Client: The target is an XRE family transcriptional regulator from Nocardia: MALSLAGKINRMIAYSHRWDEPAIDNLKIAAALTEALGRTVDPGEIAALRTGSVVEITREVAEELCALCGVTDVAYLLPVGDEDVDIDLRLQLWTLARDRGVQHVAARALTRDKLRELIADLRALPVRTR

The starting minibinder is: SVEEKAEEIIEKVIEKKEKITGKKVTLKKATLKVKGDDITLIILIRVEGERPSYFVFQYEKDDEGYKNVLKPIDDDNLEENDEYFKNISFEIEQ

Predicted structure:
Amino acid sequence: MALSLAGKINRMIAYSHRWDEPAIDNLKIAAALTEALGRTVDPGEIAALRTGSVVEITREVAEELCALCGVTDVAYLLPVGDEDVDIDLRLQLWTLARDRGVQHVAARALTRDKLRELIADLRALPVRTR
Amino acid sequence: SVEEKAEEIIEKVIEKKEKITGKKVTLKKATLKVKGDDITLIILIRVEGERPSYFVFQYEKDDEGYKNVLKPIDDDNLEENDEYFKNISFEIEQ
């Protein structure tokens, strides 16, 4: 199941924060990319990617955006095959675990179908309250 | 039985968590899901003075019983698991 570029960017942003903190906003993303790339990145440029108004991303922006969000493999945004599917499932799993206060997930190496079932099981758990 | 083995896993988790933390640990909820050869055990436990936390175990039934190969699916955004829970391996018998 492939996601759009915009969907994957939004997934990374939703993944990349603590359960008790808001996701980073476009102004801060743009500022971080401006610093990392040494050129001005406008918050509107980020918004265009996140809404799908712009459907292409340069490798330099993809690499820095992944680094900002703690996603180690730029293949998530620039896949050659379908390797973005496996990465996306992992991001979903870890975001769900974060929000539900799961301290430990132990499983044998999972196929996509088993990973999807584990994701569904975690989705059924109540969201963490503070 | 699957249920008896799940109870053994729960007991082991509670004992080890009590040893590591030095605090009383109580079981709040346990869910056992069996789907074909796949077994998922989700437990909610509370360490005294802390909020309840979930532990999730998935294992497989094979010709000899239930294989429990506990390999953490860790990354930097999950709460850090201590070394003991990352390496738990359970022998499961019918």

Consultant: All structures and binding changes discussed here are computed predictions, not laboratory measurements.

Client: How does editing the binder's tyrosine 54 to methionine affect predicted affinity?

Consultant: Predicted affinity decreases, so the starting sequence remains the working design. Tyr54, on strand 3, forms backbone hydrogen bonds with the target's Gly101 and Gln103 and rests against its Val102, Leu125 and Pro126. The methionine candidate has no reliable placement, suggesting that a flexible chain cannot replace the broad ring.

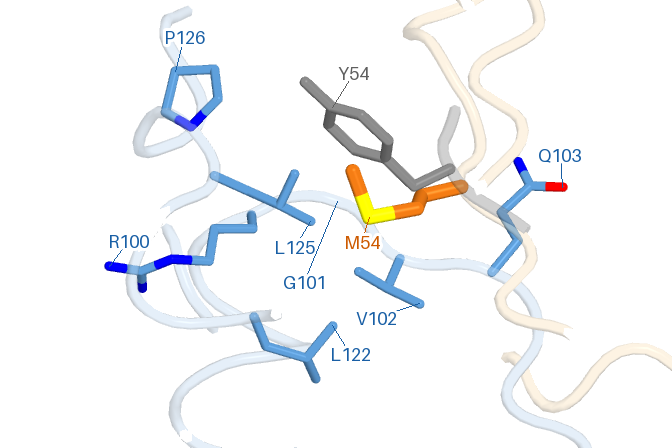
Tyrosine 54 to methionine, overlaid on the earlier pose, with the old side chain gray, the new one orange and target residues, including Val102, Leu125 and Pro126, blue. Throughout, dashed lines are the polar contacts of just the one model drawn; some don't hold up in repeat predictions, and the text doesn't count them.

Client: Does valine 56 to histidine compromise predicted binding relative to the working design?

Consultant: Yes, it is predicted to. Val56, also on strand 3, pairs its backbone with the target's His104 and Ala106 and nestles against its Val105. With histidine, the complex becomes uncertain. A larger, polar ring probably fits poorly beside that hydrophobic neighbor.

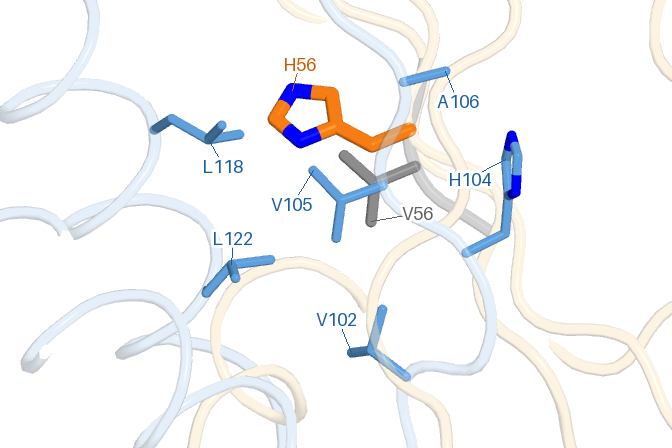
Valine 56 to histidine, overlaid on the earlier pose near target Val105, Leu118 and Leu122.

Client: Does valine 56 to serine hurt or help?

Consultant: It hurts predicted binding, and no dependable pose emerges. Serine is small, so crowding cannot be the whole problem here. It lacks both valine's greasy surface and its strong preference for strands.

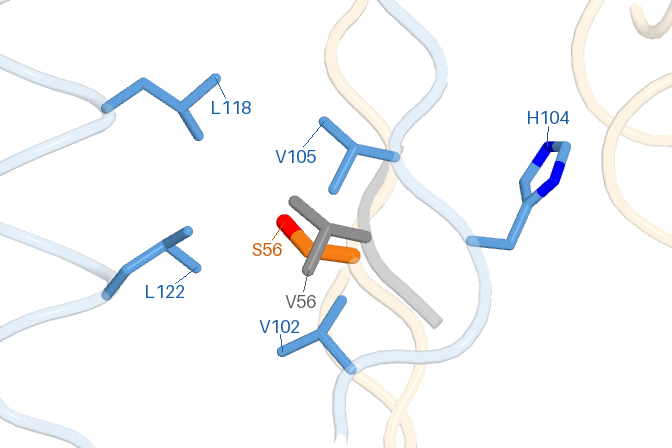
Valine 56 to serine, overlaid on the earlier pose near target His104 and Val105.

Client: Is modelled binding better after lysine 33 to methionine with isoleucine 42 to leucine?

Consultant: No, it is predicted to be worse. Lys33, on strand 1, forms a salt bridge with the target's Asp121, while Ile42, on strand 2, touches its Leu125. This candidate removes the charge, reshapes the hydrophobic side chain and cannot be placed reliably. Either edit could be responsible.

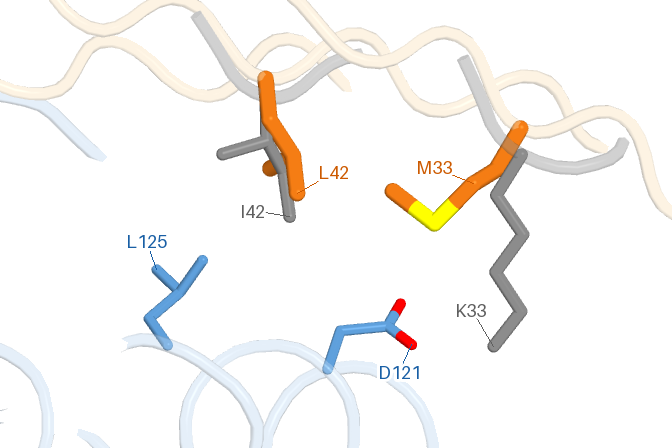
Lysine 33 to methionine and isoleucine 42 to leucine, overlaid on the earlier pose near target Asp121 and Leu125.

Client: Evaluate the effect of valine 56 to asparagine.

Consultant: Expected affinity falls, and the pairing with the target's strand is no longer assured. Histidine, serine and asparagine differ in size but are all polar, which points to a need for nonpolar packing against the target's Val105.

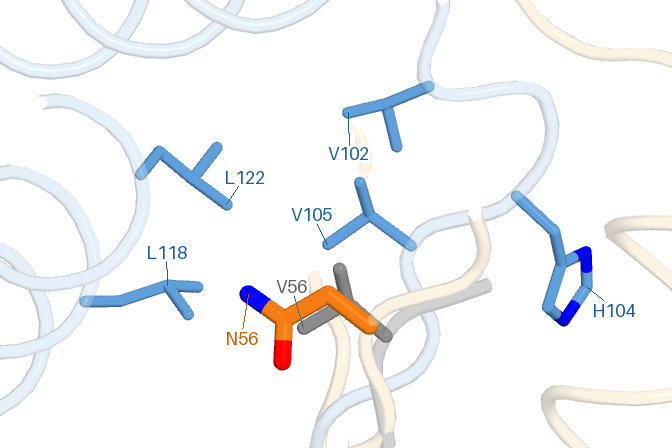
Valine 56 to asparagine, overlaid on the earlier pose near target Val102 and Val105.

Client: Does tyrosine 54 to serine compromise modelled binding?

Consultant: Yes, modelled binding weakens, and the binder's position is doubtful. Serine keeps a hydroxyl but is probably too short to span the target's Val102, Leu125 and Pro126 as the ring does.

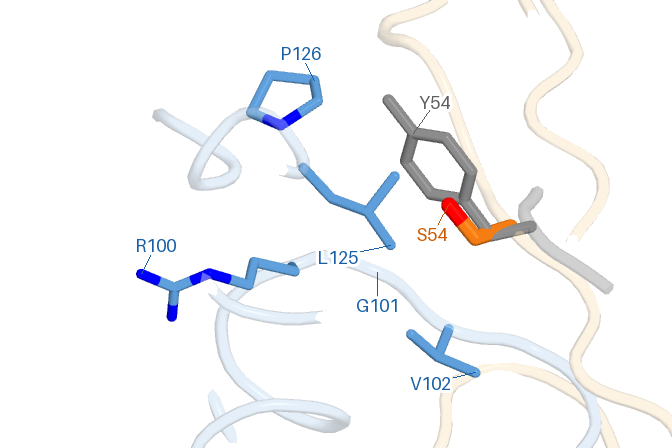
Tyrosine 54 to serine, with target Val102, Leu125 and Pro126.

Client: Say whether lysine 33 to glutamine hurts or helps.

Consultant: It hurts predicted binding and leaves no trustworthy pose. Glutamine is long and polar but neutral, so it cannot keep the salt bridge to the target's Asp121. Because this edit stands alone, it suggests that the positive charge matters.

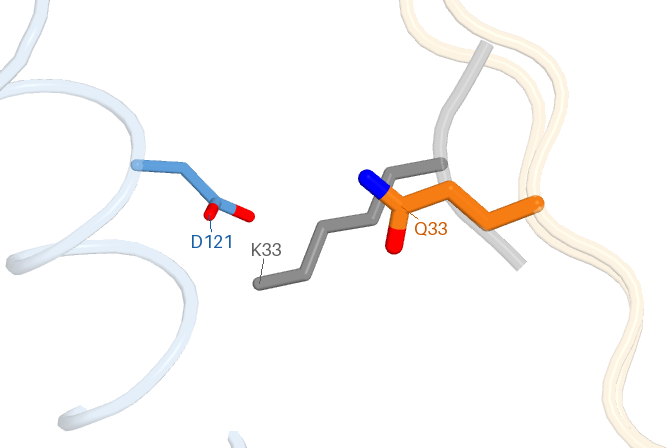
Lysine 33 to glutamine, overlaid on the earlier pose near target Asp121.

Client: Is predicted binding better after phenylalanine 55 to valine with phenylalanine 57 to methionine?

Consultant: No, it is predicted to be about the same, and the edits are not kept. Both strand 3 rings lie against the target's His104, and Phe55 also meets its Gln103. The candidate has no reliable pose, so the contacts do not explain the tie or show that the rings are dispensable.

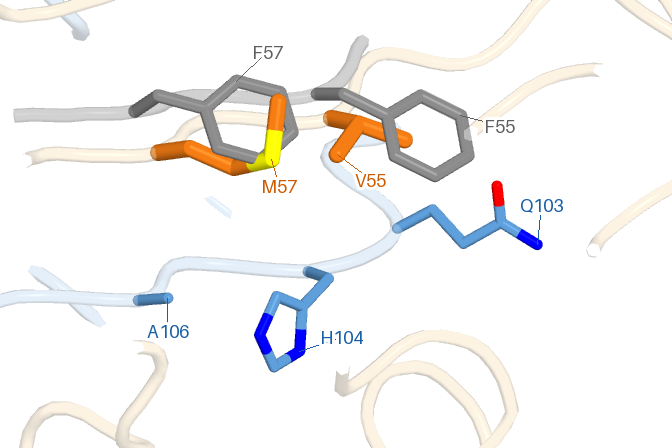
Phenylalanine 55 to valine and phenylalanine 57 to methionine, with target Gln103, His104 and Ala106.

Client: What is the effect of tyrosine 54 to leucine?

Consultant: Computed affinity decreases, with the docking left uncertain. Leucine is hydrophobic like the target's Val102 and Leu125, yet that is apparently not enough. Tyrosine's flat shape or longer reach may be what suits this patch.

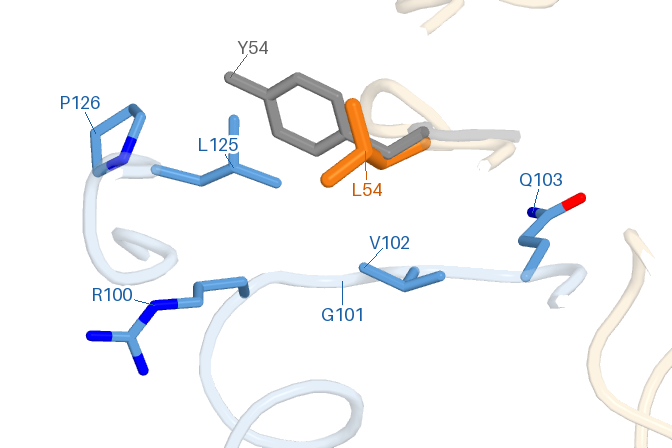
Tyrosine 54 to leucine, overlaid on the earlier pose near target Val102 and Leu125.

Client: Does isoleucine 42 to asparagine with asparagine 81 to threonine compromise predicted binding?

Consultant: Yes, predicted binding suffers, and no convincing complex forms. Ile42 leans on the target's Leu125, whereas the binder's loop residue Asn81 only grazes the target's Gln103. Making the hydrophobic contact polar is a plausible cause, but the two edits cannot be separated.

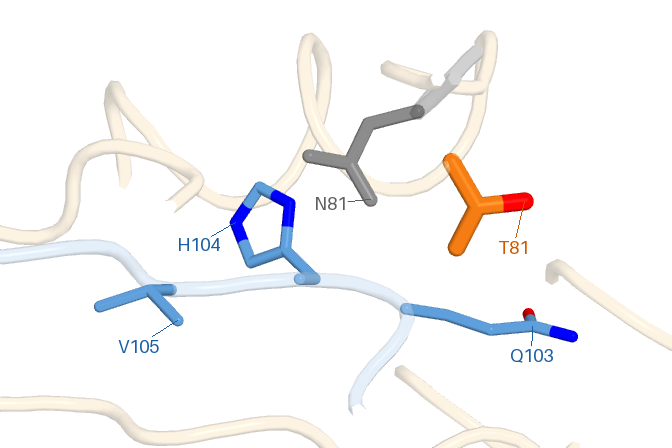
Asparagine 81 to threonine, overlaid on the earlier pose near target Gln103, His104 and Val105.

Client: Does serine 89 to phenylalanine with isoleucine 92 to leucine hurt or help?

Consultant: It helps predicted binding, and both edits enter the working design. Neither original residue touches the target consistently. Phe89, on strand 4, now just brushes the target's His104, while Leu92, in a loop, has no steady partner. The binder's Arg51 also loses contact with the target's Arg130. These contacts do not explain the gain, and neither edit can take the credit alone.

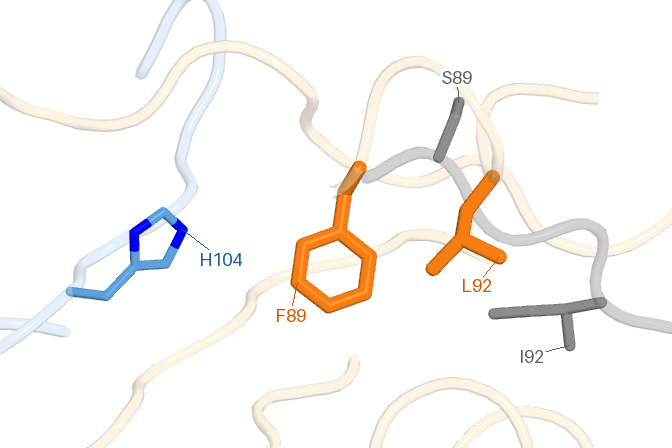
Serine 89 to phenylalanine and isoleucine 92 to leucine, with target His104.

Client: Is modelled binding better after serine 53 to glutamate?

Consultant: No, it is predicted to be far worse than in the new working design. Ser53, on strand 3, sits against the target's Gln103, and the glutamate candidate has no settled placement. Added bulk or charge may disturb the neighboring strand pairing.

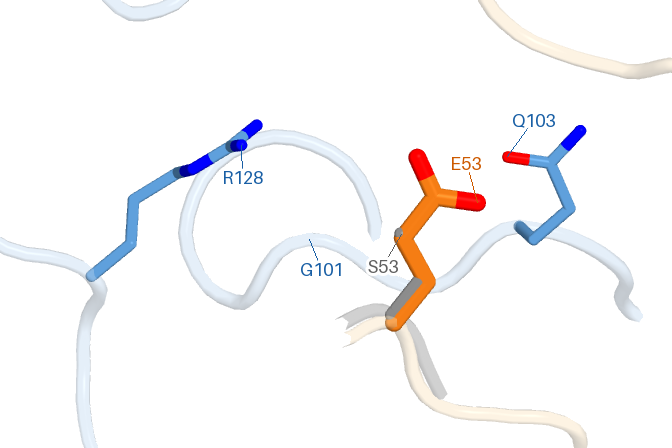
Serine 53 to glutamate, with target Gly101, Gln103 and Arg128.

Client: Evaluate tyrosine 54 to glutamine.

Consultant: Predicted affinity drops sharply. In the working design, Tyr54 still bonds to the target's backbone and covers its Val102 and Leu125; with glutamine, the pose is unreliable. Methionine, serine, leucine and glutamine all lack the aromatic ring, which is the likely common problem.

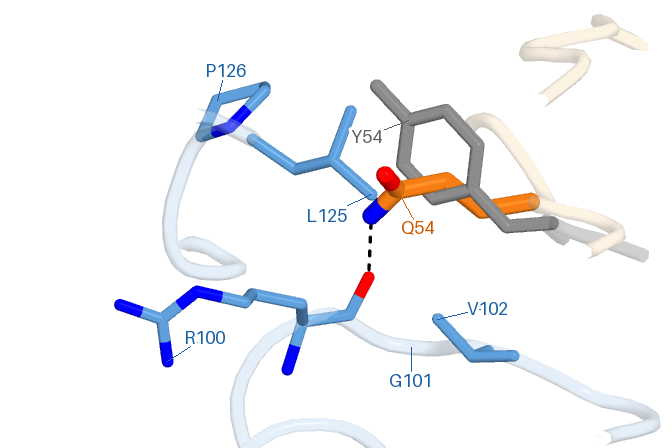
Tyrosine 54 to glutamine, with target Gly101, Val102 and Leu125.

Client: Does proline 72 to histidine compromise predicted binding?

Consultant: No, it is a large predicted improvement, and His72 joins the working design. Pro72, in helix 2, simply rests against the target's His104. Histidine offers ring nitrogens, and it hydrogen bonds to that residue while touching the target's Ala106.

The pose also shifts. The binder's Gln58 and Ile88 gain backbone hydrogen bonds to the target's Arg108 and Val105, respectively, and the binder's Leu78 meets the target's His104. The binder's Glu60 loses its salt bridge to the target's Lys114. The benefit may come from the extended backbone pairing as well as from histidine's own bond.

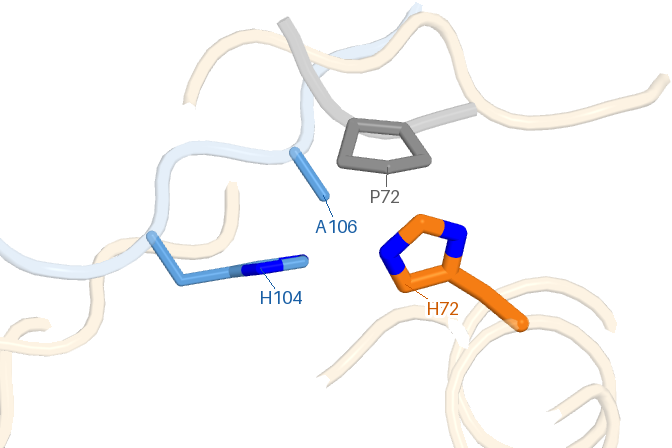
Proline 72 to histidine, with the old binder overlaid on the new pose near target His104 and Ala106.

Client: Say whether lysine 35 to aspartate with phenylalanine 90 to leucine hurts or helps.

Consultant: It hurts predicted binding badly, leaving no credible pose. Lys35, on strand 1, forms a salt bridge with the target's Glu117, which aspartate would tend to repel. Phe90, on strand 4, lies over the target's His104 and Ala106 and pairs with the backbone of its Val105 and Ala107. Charge reversal, loss of the ring or both could be responsible.

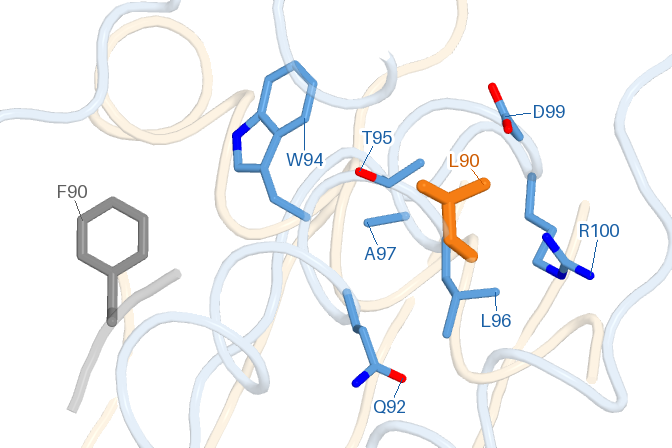
Phenylalanine 90 to leucine, overlaid on the earlier pose, with target Trp94, Leu96 and Ala97.

Client: Is computed binding better after isoleucine 88 to histidine?

Consultant: No, computed binding is essentially unchanged, so Ile88 stays. Either loop residue touches the target's Gln103 and bonds to its Val105 through the backbone, which may explain the tolerance. Elsewhere, the binder's Asp38 gains a salt bridge to the target's Arg108, and the binder's Phe85 reaches the target's Ala97 and Val102, without evident benefit.

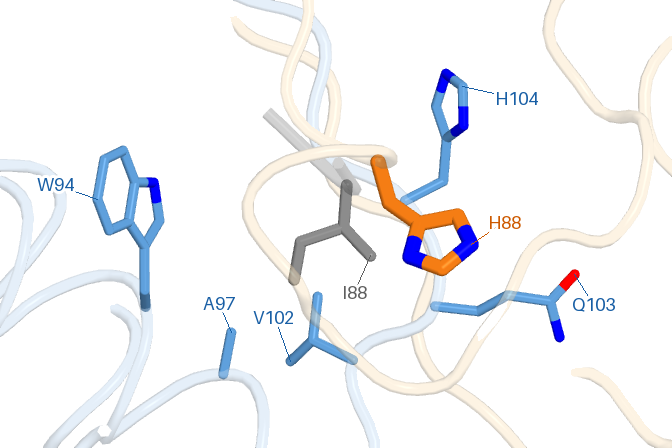
Isoleucine 88 to histidine, with target Val102, Gln103 and His104.

Client: Evaluate the effect of glutamate 60 to aspartate.

Consultant: There is no discernible effect on predicted affinity, and Glu60 is retained. Both acids, on strand 3, lie against the target's Arg108 and form a salt bridge with it, so the shorter chain seems sufficient. An added contact between the binder's Phe89 and the target's Trp94 brings no apparent advantage.

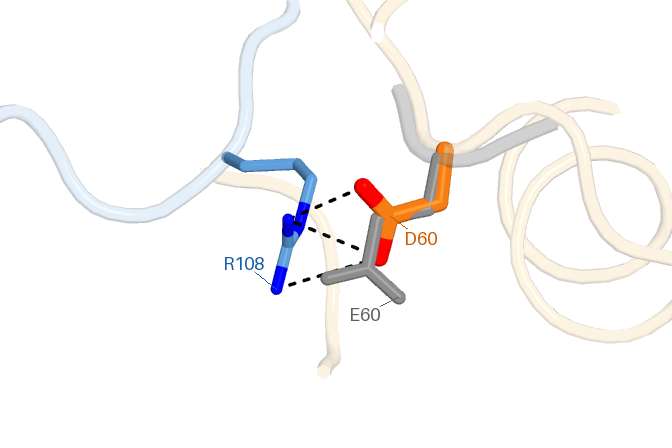
Glutamate 60 to aspartate, with target Arg108.

Client: Does aspartate 82 to glutamate compromise predicted binding?

Consultant: No, it is predicted to match the working design, which keeps Asp82. Neither acid in this loop has a steady target contact. The binder's Asp38 and Phe89 gain contacts with the target's Arg108 and Trp94, respectively, while the binder's Leu92 loses touch with that arginine, with little net effect.

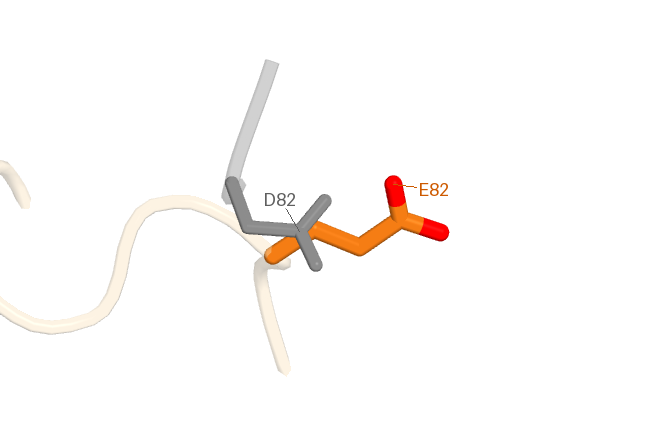
Aspartate 82 to glutamate, with no target residue close enough to draw.

Client: Does phenylalanine 89 to valine hurt or help?

Consultant: Neither, according to the prediction, so Phe89 stays. In the current pose, its ring sits among the target's Leu93, Val105, Leu110, Leu115 and Leu118. Valine reaches only Leu93 of these, and the binder's Ser53 loses a hydrogen bond to the target's Arg128. The contacts do not explain why these losses cost so little.

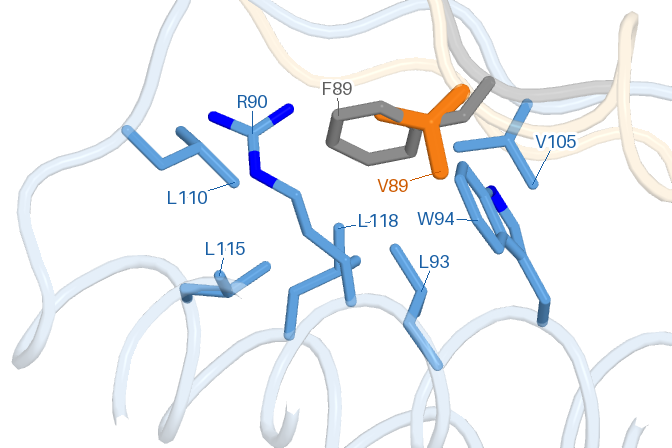
Phenylalanine 89 to valine, with target Leu93, Val105, Leu110, Leu115 and Leu118.

Client: Which design is best overall?

Consultant: The one carrying serine 89 to phenylalanine, isoleucine 92 to leucine and proline 72 to histidine. It has a confidently modelled interface and is predicted to bind far better than the start. Its sequence is: SVEEKAEEIIEKVIEKKEKITGKKVTLKKATLKVKGDDITLIILIRVEGERPSYFVFQYEKDDEGYKNVLKHIDDDNLEENDEYFKNIFFELEQ

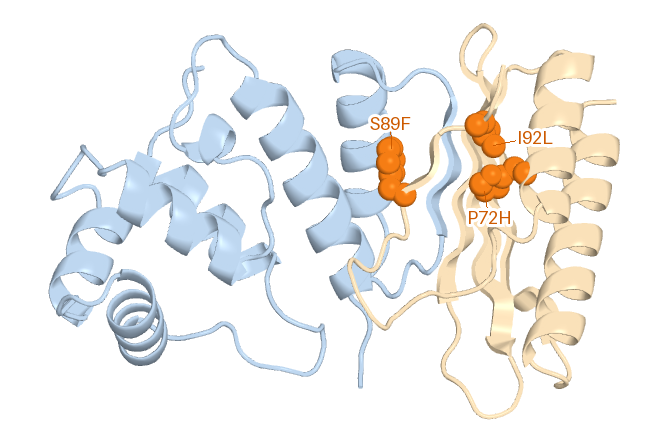
The whole final complex, with the target pale blue, the binder pale orange and side chains that differ from the start as orange spheres.

Client: What does this target want from a binder?

Consultant: The predictions favor backbone pairing along the target's Gly101 to Arg108, with the binder's Tyr54, Val56 and Gln58 on one side and its Ile88, Phe90 and Leu92 on the other. They favor tyrosine at binder position 54 against the target's Val102 and Leu125, a compact nonpolar residue at 56 against its Val105, and histidine at 72 to hydrogen bond with its His104. Serine at 53 is preferred to glutamate, and a positive charge at 33 appears to suit the target's Asp121.

Keeping the binder's positive Lys35, hydrophobic Ile42 and aromatic Phe90 looks prudent, though that evidence comes only from paired edits. Positions 60 and 82 accept either acid, 88 accepts histidine and 89 accepts valine. Above all, the predictions argue against removing the ring at 54, making 56 polar, neutralizing 33 or placing a long acidic side chain at 53.